Target, DUF4176 domain-containing protein: MNVLPIGSVVRLKNGDVKLMILNRAPLYNKNGIIGYFDYSACIYPTGKVEEQVYFFNHENIEEIYFEGYIDEEEELFQKQYQLKMKDIPYERFKIEVSVK

Starting nanobody, numbered sequentially along its chain: QVQLVESGGGLVQPGGSLRLSCAASGFSLSSDSGIQMGWFRQAPGQGLEAVAAINPDGSGTYYADSVKGRFTISRDNSKNTLYLQMNSLRAEDTAVYYCAALDTNAISAFDAKVYWGQGTLVTVSS

A model of the two together, with the target as the first chain:
């Protein structure tokens, strides 16, 4: 799966706030156990204010308003990412319904 | 350097039990807050599956739905050793089991340093 570049602006299913992607495969602590999501993001357009960061997966995205900058470095990152993440030893968490 | 050595695999009948061990060196299971320990498995022709994990301070554990109630992850701090107690084994538990040490302070799973053991084979067959 290709991941969205950092700087991409999206909206989640059942949400109305725009989010700008900050990281791919960010680590997340769920009840003391570390796993990951596909993305973390801040609120668009205000940016990351203190600890306002949202975690979600690609399937949680309803709309993509803007794909971030893609150059040769991002293309290389995408290729390396797909290879490494096939055997990554962290659980990929999923958003639980309606709590966050 | 971090090293992980698994043992305790073997052949067992359905319904039986095995205890896997993972001897760790190069870090302390009880005092290094940046390392999460986990067990993973790979059945023939399948991808890697997370089985169980335990965080550094022991405050949390994870179990895959397929093993909940049957498998127990634990550790012995005096021996710097991680365990996986596997009860009520089924044929679908047949796999190579790996111990892994996982960086909890990395920003992303892409950048995280991961240390693997060599694997130990568990075969559940009648």
């Amino acid at each position: 799966m290709n991941v969205l570049p950092i700087g991409s602006v999206v909206r989640l299913k059942n949400g109305d706030v725009k989010l700008m992607i900050l990281n791919r495969a960010p680590l997340y602590n769920k009840n003391g156990i570390i796993g990951y999501f596909d993305y973390s993001a801040c609120i668009y357009p205000t940016g990351k204010v203190e600890e306002q960061v949202y975690f979600f997966n690609h399937e949680n995205i309803e709309e993509i308003y803007f794909e971030g900058y893609i150059d040769e470095e991002e293309e290389l990152f995408q290729k390396q990412y797909q290879l490494k993440m096939k055997d990554i030893p962290y659980e990929r968490f999923k958003i639980e319904v309606s709590v966050k | 350097q971090v090293q992980l050595v698994e043992s305790g695999g073997g052949l067992v009948q359905p319904g039986g039990s095995l205890r896997l061990s993972c001897a760790a060196s190069g870090f302390s299971l009880s005092s290094d807050s940046g390392i999460q320990m986990g067990w993973f498995r790979q059945a023939p022709g399948q991808g890697l599956e997370a089985v169980a994990a335990i965080n550094p301070d022991g405050s949390g554990t994870y179990y895959a739905d397929s093993v909940k109630g049957r498998f127990t992850i634990s550790r012995d701090n005096s021996k710097n050793t991680l365990y996986l107690q596997m009860n009520s084994l089924r044929a679908e538990d047949t796999a190579v089991y790996y111990c892994a040490a996982l960086d909890t302070n990395a920003i992303s799973a892409f950048d995280a340093k991961v240390y693997w053991g060599q694997g130990t084979l568990v075969t559940v067959s009648s």

However plausible, all structures and binding effects here are computed predictions, not measurements.

## Mutant 1: T104Y + F110A

Both replacements fall in the binder's CDR3 loop, adding an aromatic ring at 104 and removing one at 110. The starting design, our first incumbent, cannot be placed reliably on the target, so its contacts are unknown. Predicted binding after this pair is reduced. The mutant's placement is also uncertain, leaving no structural explanation.

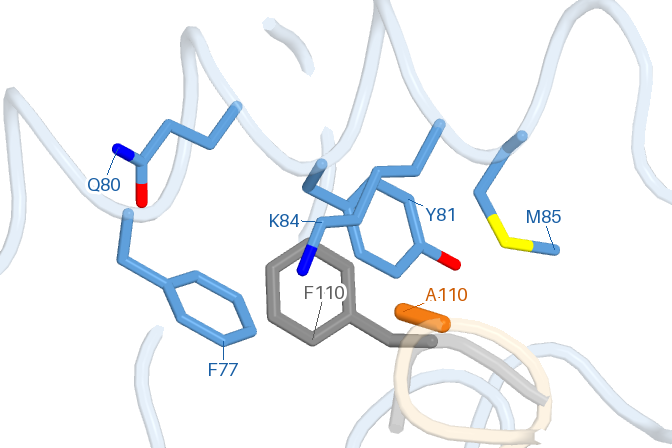
F110A near target F77, Y81 and M85, with the old side chain gray, the new one orange and target residues blue. Each close-up shows one of several predicted models, with close polar atoms joined by dashes; the description keeps to bonds found in a majority of the models.

## Mutant 2: N55M + A109G

N55M removes an amide from CDR2, and A109G removes a methyl group from CDR3. The predicted binding outlook is negative. No dependable contacts emerge; glycine may loosen the loop, but its effect cannot be separated from methionine's.

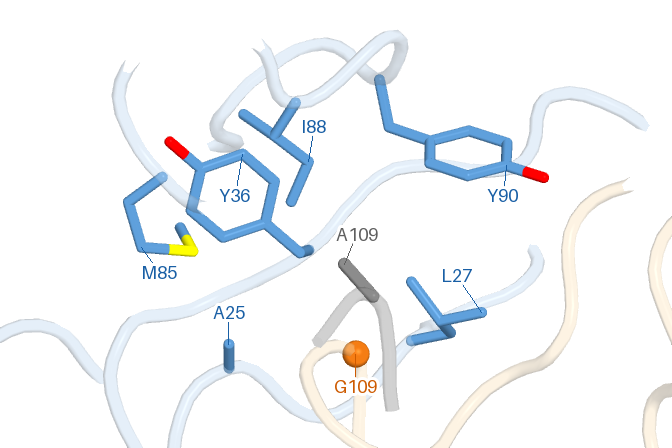
A109G among target A25, Y36, M85, I88 and Y90.

## Mutant 3: N55F + T61W

Two small polar CDR2 residues, with no known partners, become bulky aromatics. Put simply, this binder is expected to stick less tightly. The added hydrophobic surface brings no clear binding mode, and the cause of the decline is unknown.

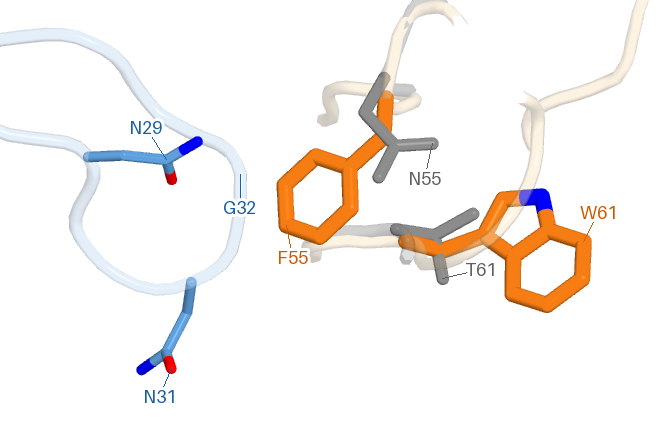
N55F + T61W near target N29, N31 and G32, with the old binder laid onto the new pose.

## Mutant 4: F110I

This CDR3 replacement trades an aromatic ring for a branched aliphatic chain. Assuming the binder acquires it, the complex is predicted to be about as stable as before. Its geometry remains unresolved, and the incumbent keeps F110.

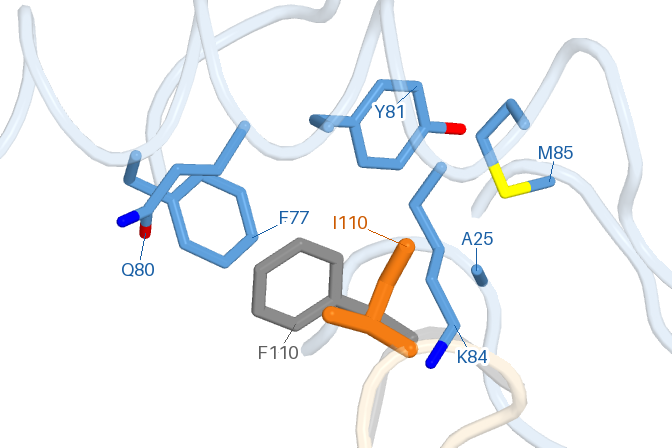
F110I beside target F77, Q80, Y81, K84 and M85.

## Mutant 5: L102R + T104V

In CDR3, L102R introduces a positive charge, while T104V swaps a hydroxyl for a methyl group. The computed verdict is reduced binding. There are no trustworthy contacts to explain it, and the starting design stays.

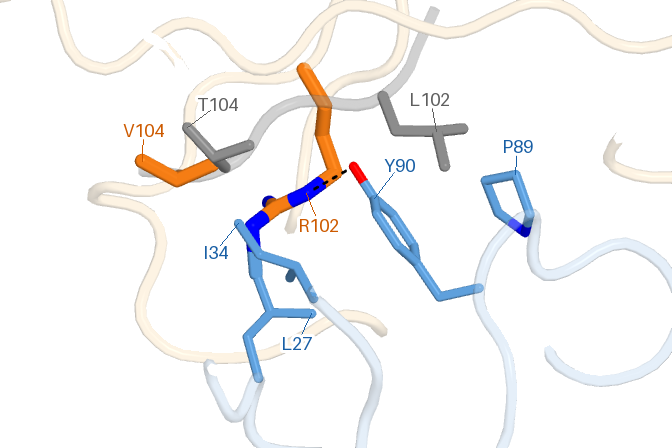
L102R + T104V near target L27, I34, P89 and Y90.

## Mutant 6: I107D + F110M

Two hydrophobic CDR3 residues with unknown contacts give way to an acidic aspartate and a flexible methionine. Predicted binding improves, and this mutant becomes the incumbent.

The binder now has a well-defined position. Its D107 forms a backbone-to-backbone hydrogen bond with target L27. Its M110 rests against the target's helical residues F77, Q80, Y81, K84 and M85, with a backbone hydrogen bond to K84. Methionine plausibly molds itself to this largely nonpolar patch, although this mutant alone cannot divide the credit.

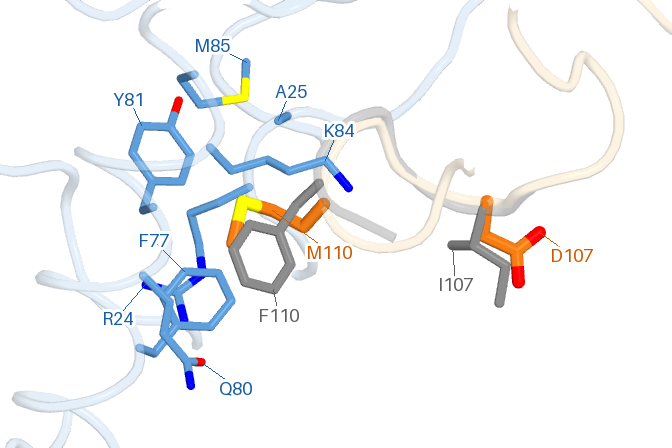
I107D + F110M with target R24, A25, F77, Y81, K84 and M85.

## Mutant 7: Q36L + D107G

Binder Q36, in CDR1, lies against target I33 and I34 and hydrogen-bonds to the I34 backbone; binder D107 pairs with the backbone of target L27. Predicted binding after these replacements is sharply reduced. The defined pose disappears. Leucine cannot make glutamine's side-chain hydrogen bonds, and glycine may leave CDR3 too mobile, so either could be responsible.

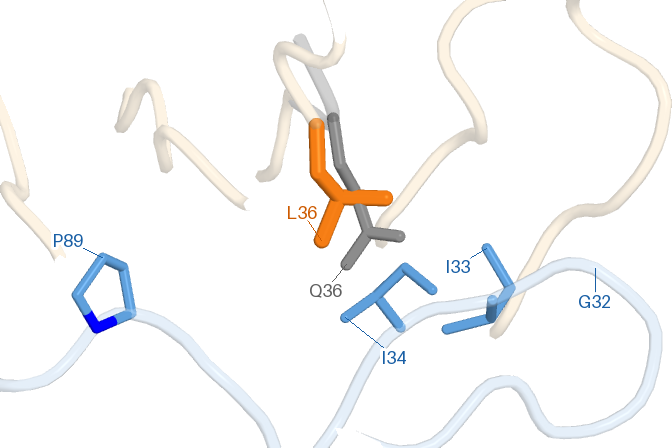
Q36L laid onto the incumbent's pose, near target G32, I33, I34 and P89.

## Mutant 8: A109D

In CDR3, A109 nestles among target M85, I88 and Y90, while its backbone bonds to that of target A25. The predicted outlook with aspartate is strongly negative. No reliable arrangement survives, probably because burying a carboxylate among nonpolar side chains strips away its water without compensation.

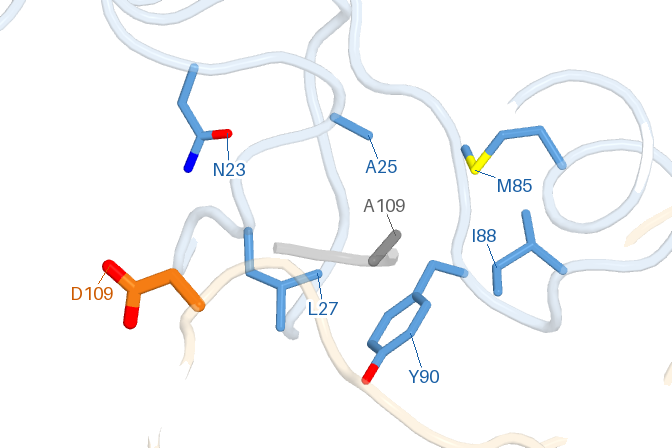
A109D laid onto the incumbent's pose, among target A25, M85, I88 and Y90.

## Mutant 9: L102K

The binder's L102, also in CDR3, leans on the rings of target P89 and Y90. Put simply, lysine here is expected to make the binder hold far less tightly. Its placement becomes uncertain, suggesting that these rings need a nonpolar partner and accommodate a charged tip poorly.

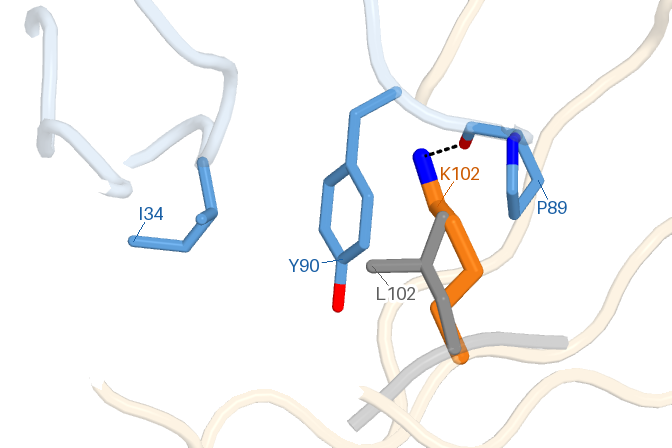
L102K beside target I34, P89 and Y90.

## Mutant 10: D103M

The next CDR3 residue, D103, makes a backbone hydrogen bond to target Y90. If the binder acquires methionine here, the modelled complex is less stable. M103 keeps that bond, but binder M110 loses its backbone bond to target K84. Aspartate may help shape the loop, though the local contacts do not explain the decline.

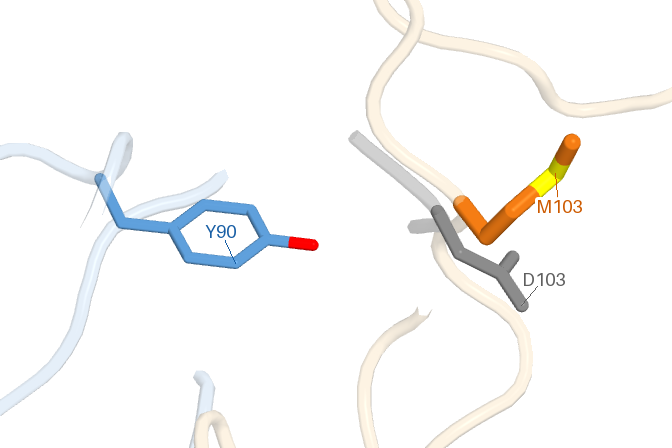
D103M next to target Y90.

## Mutant 11: Q36T + G60Y

Binder Q36 engages target I33 and I34, whereas G60, in CDR2, only grazes target N31 and I33. The computed verdict on this pair is greatly reduced binding. No new contacts can be assigned. Threonine may be too short to reach the I34 backbone, or tyrosine may strain a turn that suits glycine.

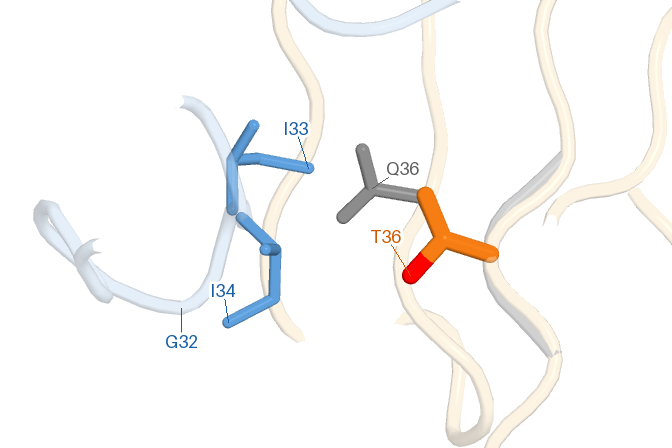
Q36T laid onto the incumbent's pose, beside target G32, I33 and I34.

## Mutant 12: Q36V + D107I

Valine replaces the binder glutamine that bonds to target I34, and position 107, paired with target L27, returns to isoleucine. Predicted binding deteriorates severely, and the binder no longer settles into a clear position. Losing the amide is a plausible cause, but so is giving up the aspartate.

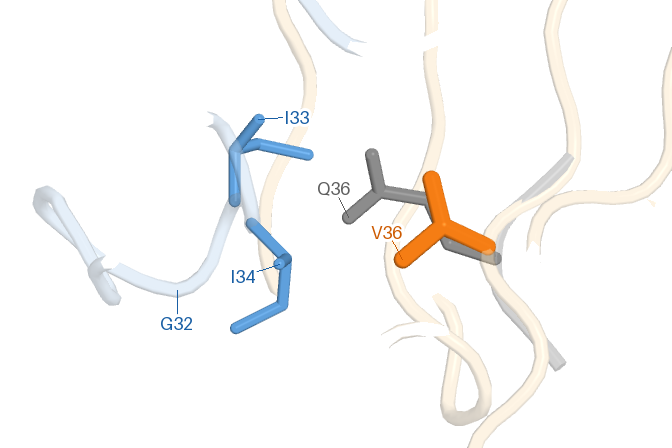
Q36V laid onto the incumbent's pose, near target G32, I33 and I34.

## Mutant 13: L102E + D103Y

These CDR3 neighbors share a target loop: L102 touches its P89 and Y90, and D103 has a backbone bond to Y90. Modelled binding after both replacements is much weaker, with no dependable pose. As with lysine, a charge at 102 probably suits the rings poorly, although the bulky tyrosine may contribute.

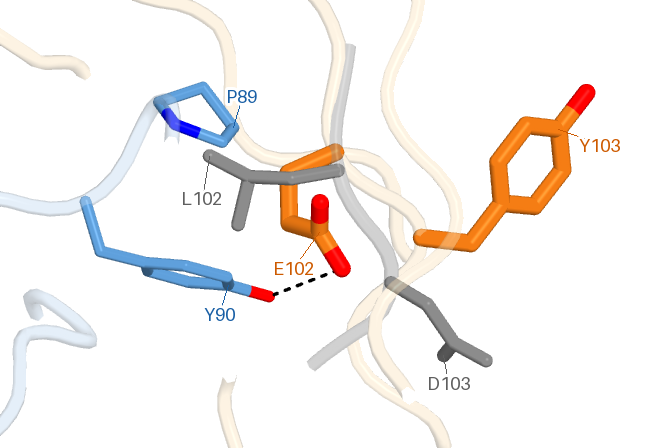
L102E + D103Y beside target P89 and Y90.

## Mutant 14: M110F

This replacement restores the original phenylalanine where binder M110 meets target F77, Q80, Y81, K84 and M85. The predicted outlook is negative, so methionine stays.

F110 keeps the backbone bond to K84 and most of the packing but loses M85, while binder A109 gains contact with target Y36. The rigid ring may fit this surface less well. Notice that this mutant differs from the start only by I107D, so that replacement is enough to give a defined pose.

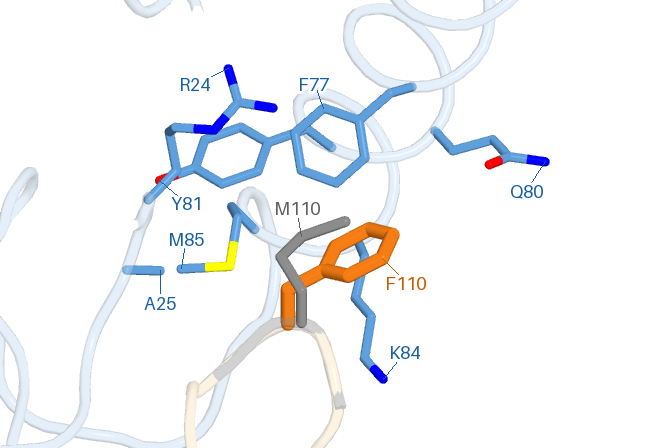
M110F against target F77, Q80, Y81, K84 and M85.

## Mutant 15: L102M + A109V

Both CDR3 positions remain nonpolar. Binder L102 contacts target P89 and Y90, and binder A109 sits against target M85, I88 and Y90. Put simply, the pair is predicted to tighten binding, and both replacements join the incumbent.

M102 keeps leucine's partners. V109 retains alanine's contacts, including the backbone bond to target A25, and adds packing with target A25, Y36 and K84. Elsewhere, binder V114 gains target Y90, while M110 loses its backbone bond to K84, which therefore seems dispensable. Valine probably fills spare room, though neither replacement is tested alone.

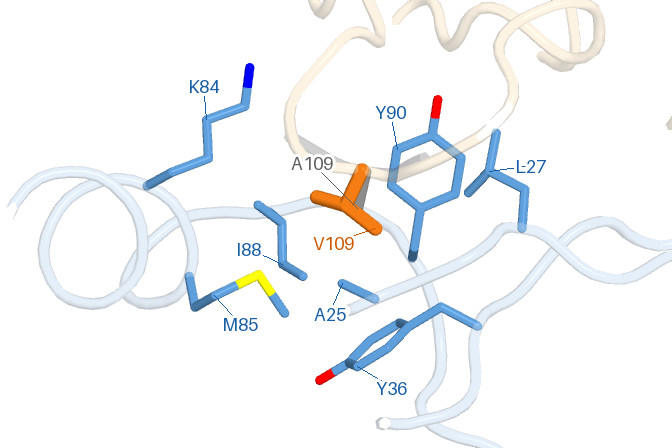
A109V among target A25, Y36, K84, M85, I88 and Y90.

## Mutant 16: Y62K

In CDR2, Y62 rests on target I33. Assuming the binder acquires lysine here, the complex is predicted to be far more stable, and the replacement is carried forward.

K62 forms a salt bridge with target E91. That pairing apparently outweighs losing both the tyrosine packing and a hydrogen bond from binder N55 to the backbone of target G32. Compare position 102, where lysine was placed against uncharged rings: here it has an acidic partner.

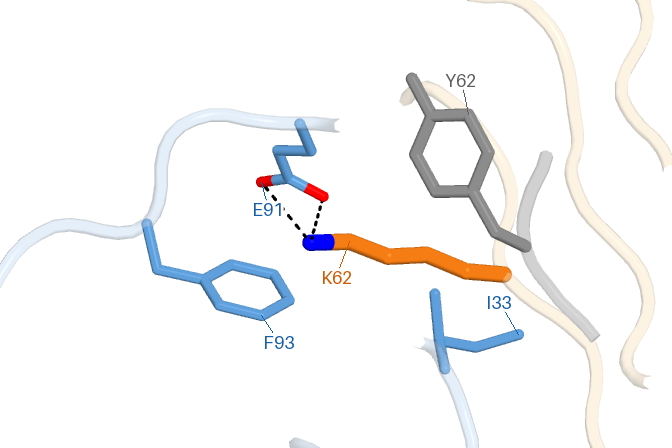
Y62K with target I33, E91 and F93.

## Mutant 17: N55S + V114I

In CDR2, N55 now just brushes target G32 and I33, while V114, in CDR3, lies against target P89 and Y90. The computed verdict is essentially unchanged binding, so the incumbent stays. S55 remains peripheral, and I114 additionally reaches target I88. An extra contact evidently need not bring a net gain.

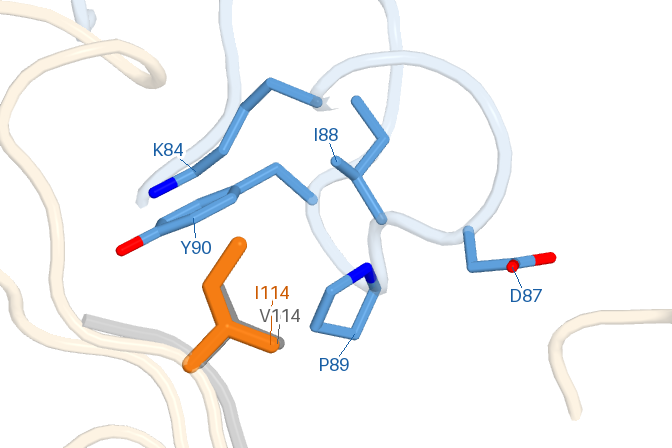
V114I near target I88, P89 and Y90.

## The final design and what the predictions favor

The best design is mutant 16, which carries Y62K + L102M + I107D + A109V + F110M. Its interface is modelled with confidence, and it is predicted to bind far better than the start.

Final sequence: QVQLVESGGGLVQPGGSLRLSCAASGFSLSSDSGIQMGWFRQAPGQGLEAVAAINPDGSGTKYADSVKGRFTISRDNSKNTLYLQMNSLRAEDTAVYYCAAMDTNADSVMDAKVYWGQGTLVTVSS

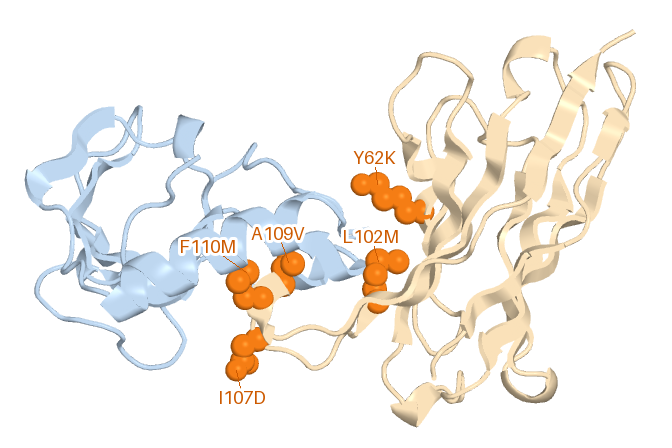
The final complex, with the target pale blue, the binder pale orange and side chains that differ from the start as orange spheres.

The predictions favor nonpolar CDR3 packing: methionine at 110 against target F77, Q80, Y81 and K84, a compact residue such as valine at 109 among target M85, I88 and Y90, and methionine or leucine at 102 on target P89 and Y90. Binder F40, A100, V114 and W116 also gather around P89.

Polar contacts complete the interface. Lysine is favored at binder 62, opposite target E91, and aspartate at 107, although its bond to target L27 uses only backbone atoms. Binder D103, V109 and A112 add backbone bonds to target Y90, A25 and K84, respectively. Binder Q36 seems worth keeping for its bond to target I34, though it is never replaced alone.

The predictions argue against charge at binder 102 or 109, methionine in place of D103 and a return to phenylalanine at 110.